# Pairing a minibinder with the edge of a lipocalin-like sheet

The exposed edge of a β-sheet offers backbone hydrogen bonds, but water satisfies those just as readily as a protein does. A binder has to hold a strand in register while its side chains negotiate the charged and nonpolar groups on either side. Here the edge belongs to a lipocalin-like domain-containing protein from Flavobacteriales, and its partner is a 74-residue minibinder.

Target sequence: MKKSILLFGICASAFLTSCASTTVAKQEIQTGKEVRGAWTLTNVDYAGLTTNEVQGNVKVTDAVSRVFDTANPECYEGSAWNLVQNNKKGTYTFNNAGADCPQGTADIIWNLEQDGSTTYFIFKDVTGIKAKQNTAGYKMRVDYVDANSMRLVQDINANGKIAQVIYNFQR

Starting design: MRLRYADFSLVDLSSVSPSVRRLFRRLYREYRRQAGDRPFRGRVLRDKDGRLYFMFEFRNPTGNPFQAPLVEIQ

Co-folded model of the target and the binder:
């Protein structure tokens, strides 16, 4: 009885794994075709960030001060991104006049990863030799992408609650 | 509230009152403990209306991005 269950489970697992791998590969290719090209990151939004009165009458507001290890999220608003599918290379260029915002263009590599029904967009800054220094990259969930719009989302833990940083792209 | 560089200027801790400085150092210690070994910094900020804030920036436990609780000072 237990041996028969194990044999059945092994066969089912192998079959399901094979089917899932084929579906995942097709989904990644289709999403890659939609993600490629030129985009403007029009705005960065947030969900689930809260203001609380803790420690007496002191107000504490949850905030995000830096994304991609580089700059305040608002500095990325207006930035131009170019994503090449064939070699998974790309760039982004800052386009924000803010006094403390970086200027110039970063070279990136990017990829898509599938985990179940969720597609992730991952990129690394490779300006110069930085790719070897930043092995993890920056991972964001693809909430949707179509011909003219793309939304990438980072889930974060803000004081024990799930909050989100939302990157809206348009073309 | 999200942080906007254009909306704030950095304030030198030596230029605030002793009581504000003492509060900053106490909260700095508390948030540093929460951050553990992760990159951490505290700053005093002033908005366009002259109001003071403390910002305690640290890497989110998920590794990206940096979060920065903003404490409003009366």
């Amino acid at each position: 009885m237990k041996k028969s269950i194990l044999l059945f489970g092994i066969c089912a697992s192998a079959f399901l794994t094979s089917c899932a791998s084929t579906t995942v590969a097709k989904q990644e290719i289709q999403t890659g075709k939609e993600v490629r090209g030129a985009w403007t990151l029009t705005n960065v939004d947030y969900a689930g960030l809260t203001t609380n009165e803790v420690q007496g009458n002191v107000k504490v507001t949850d905030a995000v001060s830096r994304v991609f290890d580089t700059a305040n999220p608002e500095c990325y608003e207006g930035s131009a991104w170019n994503l090449v599918q064939n070699n998974k290379k790309g760039t982004y260029t800052f386009n924000n006049a803010g006094a403390d915002c970086p200027q110039g263009t970063a070279d990136i590599i990017w990829n898509l990863e599938q985990d179940g029904s969720t597609t992730y967009f991952i990129f690394k800054d490779v300006t110069g030799i930085k790719a070897k220094q930043n092995t993890a990259g920056y991972k964001m969930r693809v909430d949707y992408v179509d011909a003219n719009s793309m939304r990438l989302v980072q889930d974060i833990n803000a004081n024990g609650k799930i909050a989100q940083v939302i990157y809206n792209f348009q073309r | 509230m999200r942080l906007r560089y254009a909306d704030f200027s950095l304030v030198d801790l030596s230029s605030v009152s002793p009581s504000v400085r003492r509060l900053f150092r106490r909260l700095y210690r508390e948030y540093r403990r929460q951050a553990g070994d992760r990159p951490f910094r505290g700053r005093v900020l002033r908005d366009k209306d002259g109001r003071l804030y403390f910002m305690f920036e640290f890497r989110n436990p998920t590794g990206n991005p940096f979060q920065a609780p903003l404490v409003e000072i009366q």

All structures and effects here come from comparing computed models of the complex, and none is measured.

At the start, the binder's third strand pairs through F66, A68, L70 and E72 with the target strand running from K59 to R66. The loop before it reaches target Y138 and I156, and the binder's N-terminal tail lies by target N72, E74 and E77. Each variant is made from the best design so far, called the working design. Mutations are always in the binder, and target residues are labelled as such.

## The sheet and its connecting loop

E30F+E57R+L70A: predicted binding deteriorates sharply versus the starting design. The model finds no reliable placement, so only the old contacts can be read. E57, in the second strand, hydrogen-bonds to target S65 and forms a salt bridge with target R66, which an arginine would plausibly repel. L70 pairs with target T61 through its backbone, and helical E30 has no steady contact. The three effects cannot be separated.

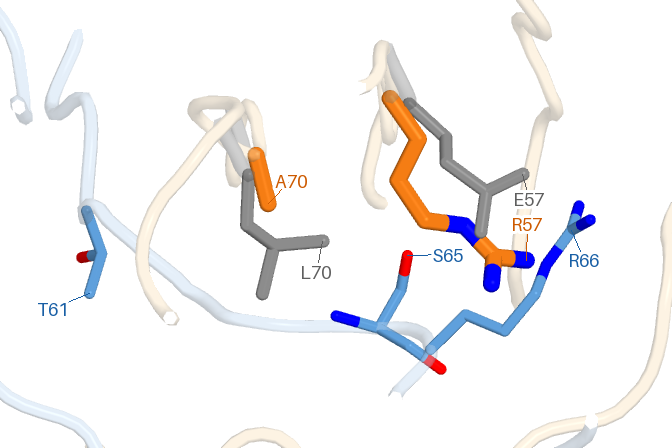
E57R and L70A are overlaid on the earlier pose near target T61, S65 and R66, with old side chains gray, new ones orange and target residues blue. Each close-up shows one of several predicted models, with close polar atoms joined by dashes; a bond that most other predictions lack is treated as absent in the text.

Variant R59G+P61I gives a large loss in predicted affinity. Again the complex is not confidently placed. Glycine removes the loop side chain that forms a salt bridge with target D69, while P61 only grazes target N157. Adding a glycine and removing a proline may also loosen the loop.

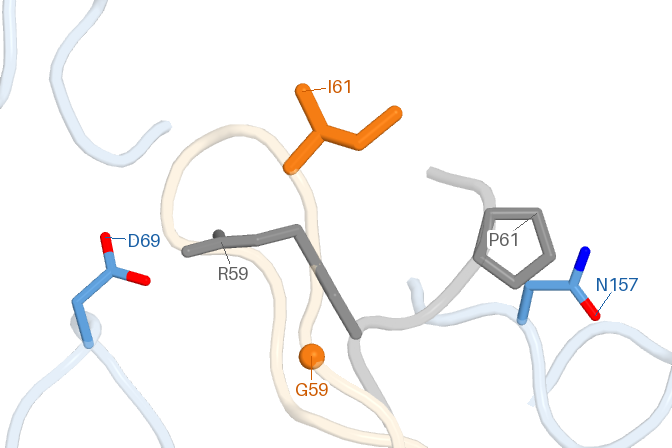
R59G and P61I are shown with target D69 and N157.

Let's talk about Y5M+L27Y+N64S. It is predicted to help binding. In the loop, S64 keeps the packing on target Y138 and adds a hydrogen bond to the backbone of target F68, suggesting that a short hydroxyl side chain fits well here. M5 retains the tail's contact with target N72 and reaches target S65, while helical Y27 only brushes the target. Nearby, P65 gains packing on target Q154. All three mutations enter the working design, with the credit shared.

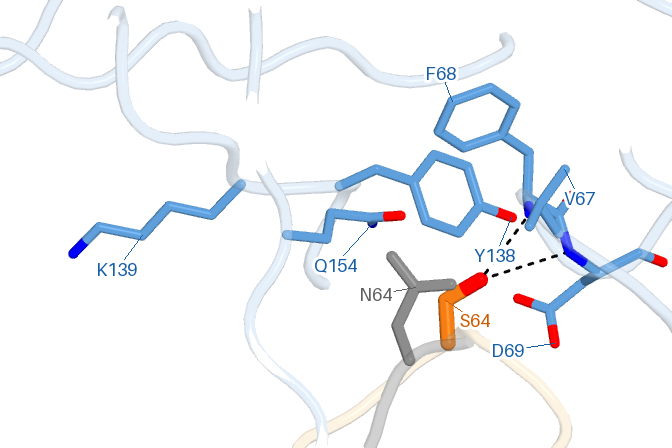
N64S is shown among target V67, F68, D69, Y138 and Q154.

Y27R+E30I+L70E: modelled binding falls far below that of the working design. No dependable pose remains. The helix positions had little or no target contact, and L70 paired with target T61 through backbone atoms that glutamate also has. A charge may be unwelcome there, or the helix mutations may disturb the fold; the contacts do not say.

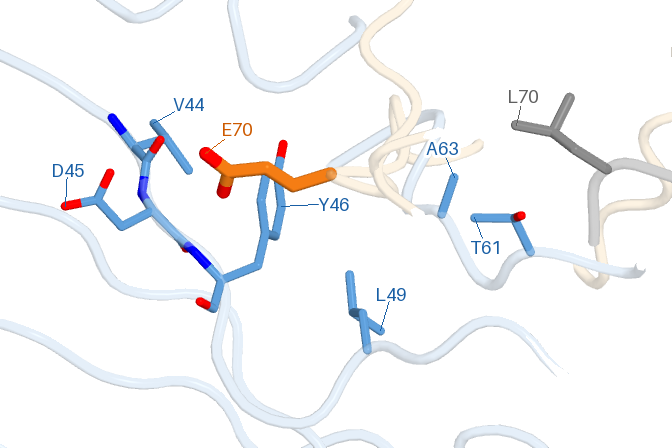
L70E is overlaid on the earlier pose near target Y46, L49, T61 and A63.

## The third strand and its neighbours

Variant R2K+F66W+Q67Y brings a gain in predicted affinity. Where Q67 only skimmed the surface, tyrosine packs against target D62, I156, A158 and N159 and hydrogen-bonds to that aspartate. W66 preserves the backbone pairing with target S65 and R66 and adds a hydrogen bond to target D69, for which the indole NH is a natural donor. K2 keeps the salt bridge to target E77 but gives up links to target V44 and D45. The aromatic pair seems the likelier source of the gain, and all three mutations are carried forward.

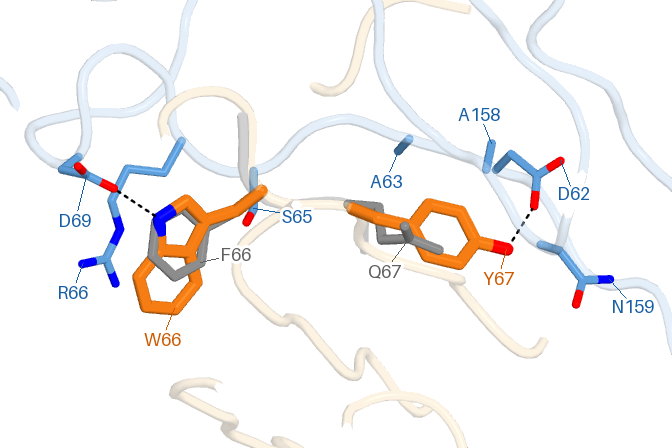
F66W and Q67Y are shown with target D62, R66, D69, A158 and N159.

Consider S14R+P65A+P69H. It is expected to hurt binding. P65, just before the third strand, rests against target Q154, I156 and V165, and alanine hardly reaches that patch. H69 adds packing on target V60 and N159, while position 14 stays off the interface. Losing proline's shape and rigidity is a plausible cost.

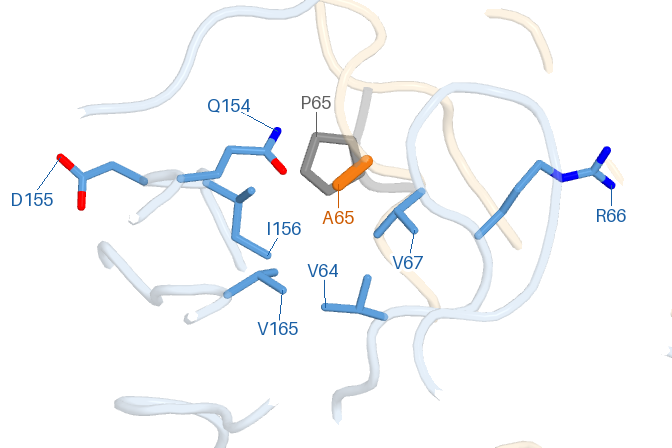
P65A is shown beside target V64, Q154, I156 and V165.

R4K+P65D+Y67E: computed binding deteriorates versus the working design. K4 loses the salt bridges that arginine made with target E74 and E77. D65 packs only on target I156. E67 finds a hydrogen bond to the backbone of target N159 but leaves target D62 and I156. Carboxylates probably suit this partly nonpolar, partly acidic surface less well than rings do.

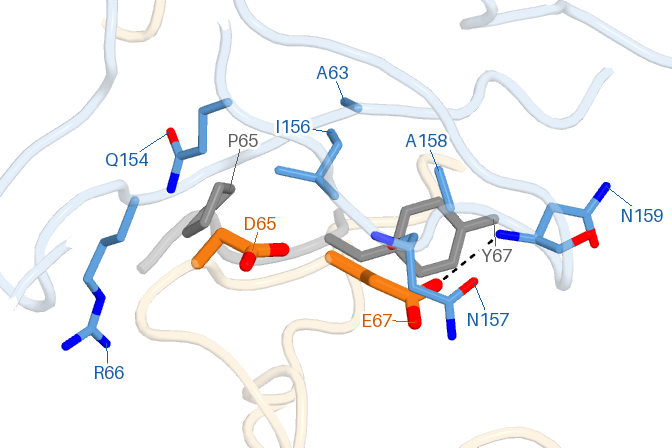
Y67E and P65D are shown with target Q154, I156, N157, A158 and N159.

Variant M5V+Y67I+E72P shows a large predicted affinity loss. E72 made a backbone hydrogen bond with target K59; proline has no amide hydrogen and merely rests against target V58 and K59. I67 keeps packing on target D62 and I156 but loses the hydrogen bond and the reach to target A158 and N159. V5 still contacts target N72, so the strand mutations are the likelier causes.

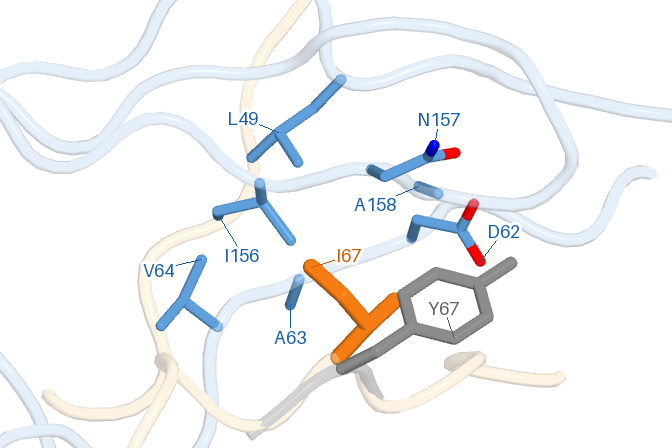
Y67I is shown with target D62, I156, N157 and A158.

Next is R59A+P65A+Y67I. It is predicted to hurt binding badly. A59 loses the salt bridge to target D69, A65 withdraws from the patch around target I156, and I67 packs only on target A158. The hydrogen bond from S64 to target F68 also disappears, suggesting that the loop and the start of the strand loosen together.

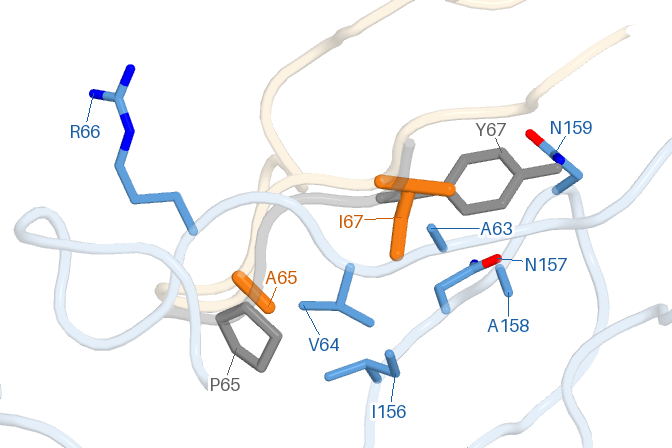
Y67I and P65A are shown near target V64, I156, A158 and N159.

P69H+I73V: predicted binding weakens relative to the working design. Histidine gains packing on target V60, which proline barely reached, and position 73 makes no steady contact either way. Farther off, S64 loses its hold on target F68 and Y138. P69 may help set the strand's geometry, though the local contacts alone do not explain the loss.

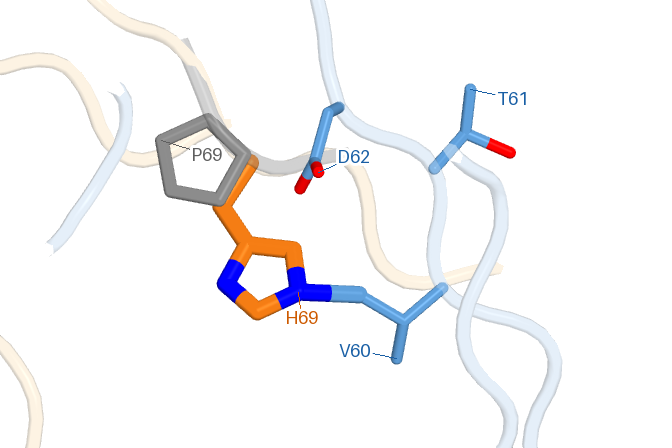
P69H is shown with target V60, T61 and D62.

Variant Y31Q+M55Q+E57K produces a steep drop in predicted affinity. K57 loses glutamate's hydrogen bond and packing with target S65 and puts a positive charge near target R66. This echoes the earlier variant containing E57R, although neither isolates the position. Y31 and M55 touched the target only lightly, so any cost of replacing them may lie within the binder's fold.

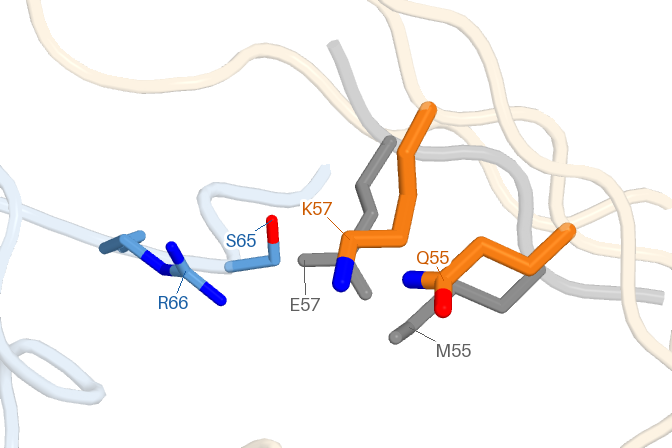
E57K and M55Q are shown beside target S65 and R66.

## The N-terminal tail and the middle of the strand

Let's talk about K2G+Y67F. It helps binding in the model. F67 packs on the same target residues as tyrosine (D62, I156, A158 and N159), so the ring appears to matter more than the hydroxyl's hydrogen bond. G2 gives up the salt bridge to target E77, but the tail resettles: L3 meets target T61, M5 meets target S65 and A6 meets target E74. Glycine's flexibility may permit this shift. Both mutations join the working design.

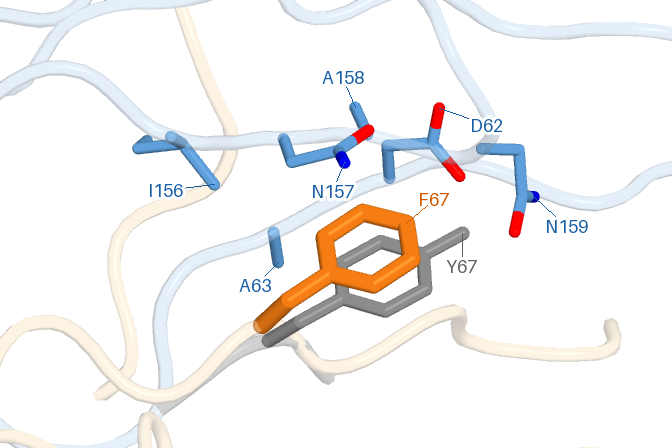
Y67F is shown with target D62, I156, A158 and N159.

R4V+A6G: modelled binding declines from the working design. Valine cannot replace arginine's salt bridge to target E77 and only grazes target E74. G6 trades packing on target E74 for a backbone hydrogen bond to target D100. The first residues of the tail find new contacts, but M5 leaves target S65 and N72, consistent with a tail that has lost its anchor.

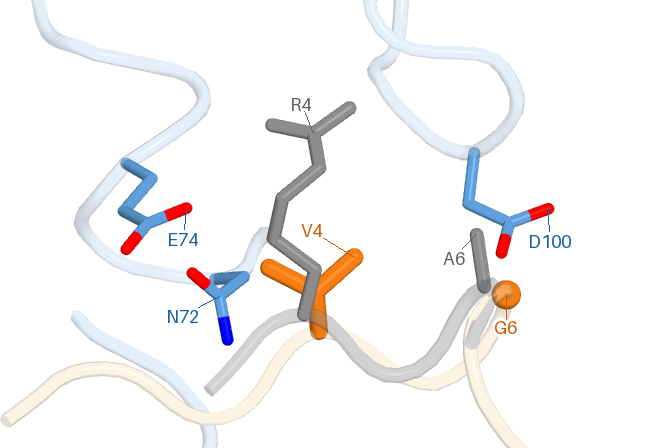
R4V and A6G are shown near target N72, E74 and D100, with the old binder overlaid on the new pose.

Variant G2K+F67M+A68P leads to a large loss in predicted affinity. Proline removes the backbone hydrogen bond between A68 and target A63, in the middle of the paired strand. K2 forms a salt bridge with target D45, and M67 keeps target D62 and I156 while shifting toward target L49, K161 and A163. The broken pairing is the most evident cost, though the lost ring may contribute.

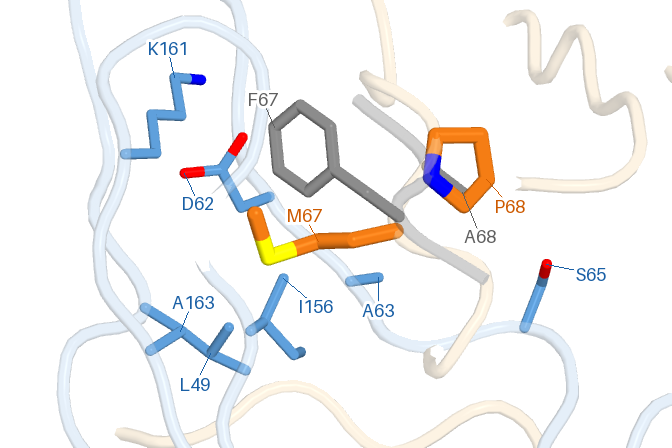
F67M and A68P are shown with target L49, D62, A63, S65 and I156.

## Both ends of the paired strand

Take Y31L+R41Q+W66A. It is expected to weaken binding greatly. A66 keeps the backbone pairing but loses the hydrogen bond to target D69, and loop residues G63 and S64 lose theirs to the target backbone. The indole may therefore brace the loop. L31 leaves a faint contact with target V60, and Q41 removes a like charge near target R66 without rescuing the variant.

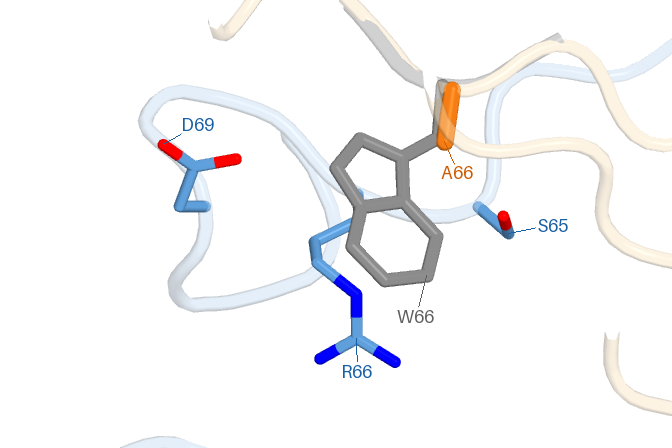
W66A is shown with target S65, R66 and D69.

E57M+V71K: computed binding deteriorates sharply versus the working design. The model cannot place the binder with confidence. Methionine lacks the carboxylate that hydrogen-bonded to target S65, and lysine brings a charge to a position bordering nonpolar target V58 and V60. Either could be responsible.

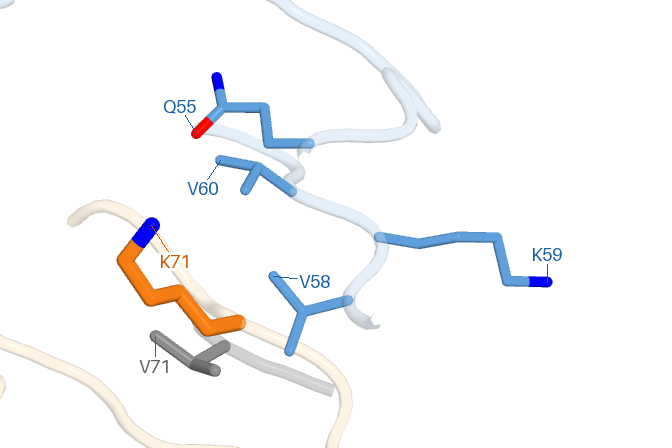
V71K is shown near target Q55, V58, K59 and V60.

Variant T62N+W66F+P69I yields a predicted affinity loss. F66 retains the strand pairing and the packing on target R66 but cannot donate a side-chain hydrogen bond to target D69. R59 and G63 lose their links to that aspartate too, which supports a bracing role for tryptophan. N62 remains peripheral, and new packing of I69 on target V60 does not compensate.

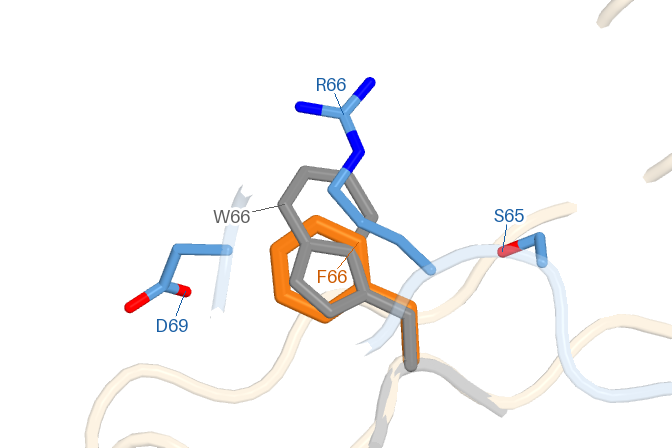
W66F is shown with target S65, R66 and D69.

Let's talk about R4E+W66P+A68R. It is predicted to hurt binding severely. With no trustworthy pose, any reason rests on the old contacts. E4 would face acidic target E74 and E77, P66 lacks both the indole and the backbone NH, and R68 puts a long charged side chain where alanine sat against target S65.

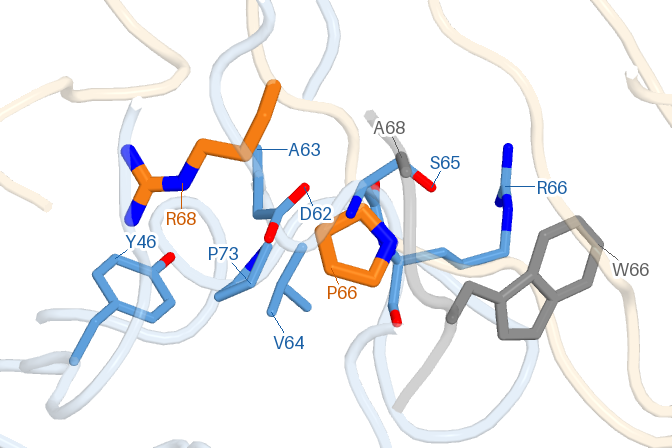
W66P and A68R are overlaid on the earlier pose near target A63, V64, S65 and R66.

## The whole interface

The best design is the one reached with K2G+Y67F. Relative to the start it carries R2G+Y5M+L27Y+N64S+F66W+Q67F; its predicted binding is far better, and its interface is modelled with confidence.

Final design: MGLRMADFSLVDLSSVSPSVRRLFRRYYREYRRQAGDRPFRGRVLRDKDGRLYFMFEFRNPTGSPWFAPLVEIQ

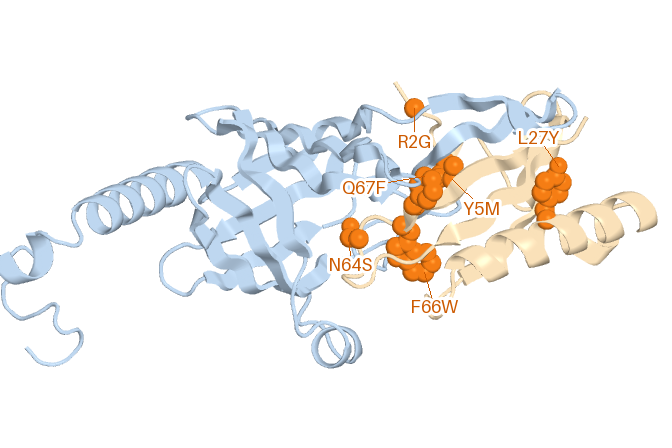
The final complex is shown with the target pale blue, the binder pale orange and the side chains that differ from the start as orange spheres.

Every variant combines mutations, so preferences at single positions are inferences. The predictions favor an unbroken strand in which binder positions 66, 68, 70 and 72 pair with the target backbone. Along it they favor tryptophan at 66 to reach target D69, an aromatic ring at 67 to cover target I156 and A158, and a small alanine at 68.

In the preceding loop, they favor R59 against target D69, serine at 64 against the backbone of target F68, and proline at 65 on target Q154, I156 and V165. On the flanks, they favor glutamate at 57 beside target S65 and R66, and arginine at 4 beside target E74 and E77.

The predictions disfavor proline at the pairing positions 66, 68 and 72, positive charge at 57, new charges at 65, 67, 70 or 71, and replacement of P69, even by a side chain that touches more of the target.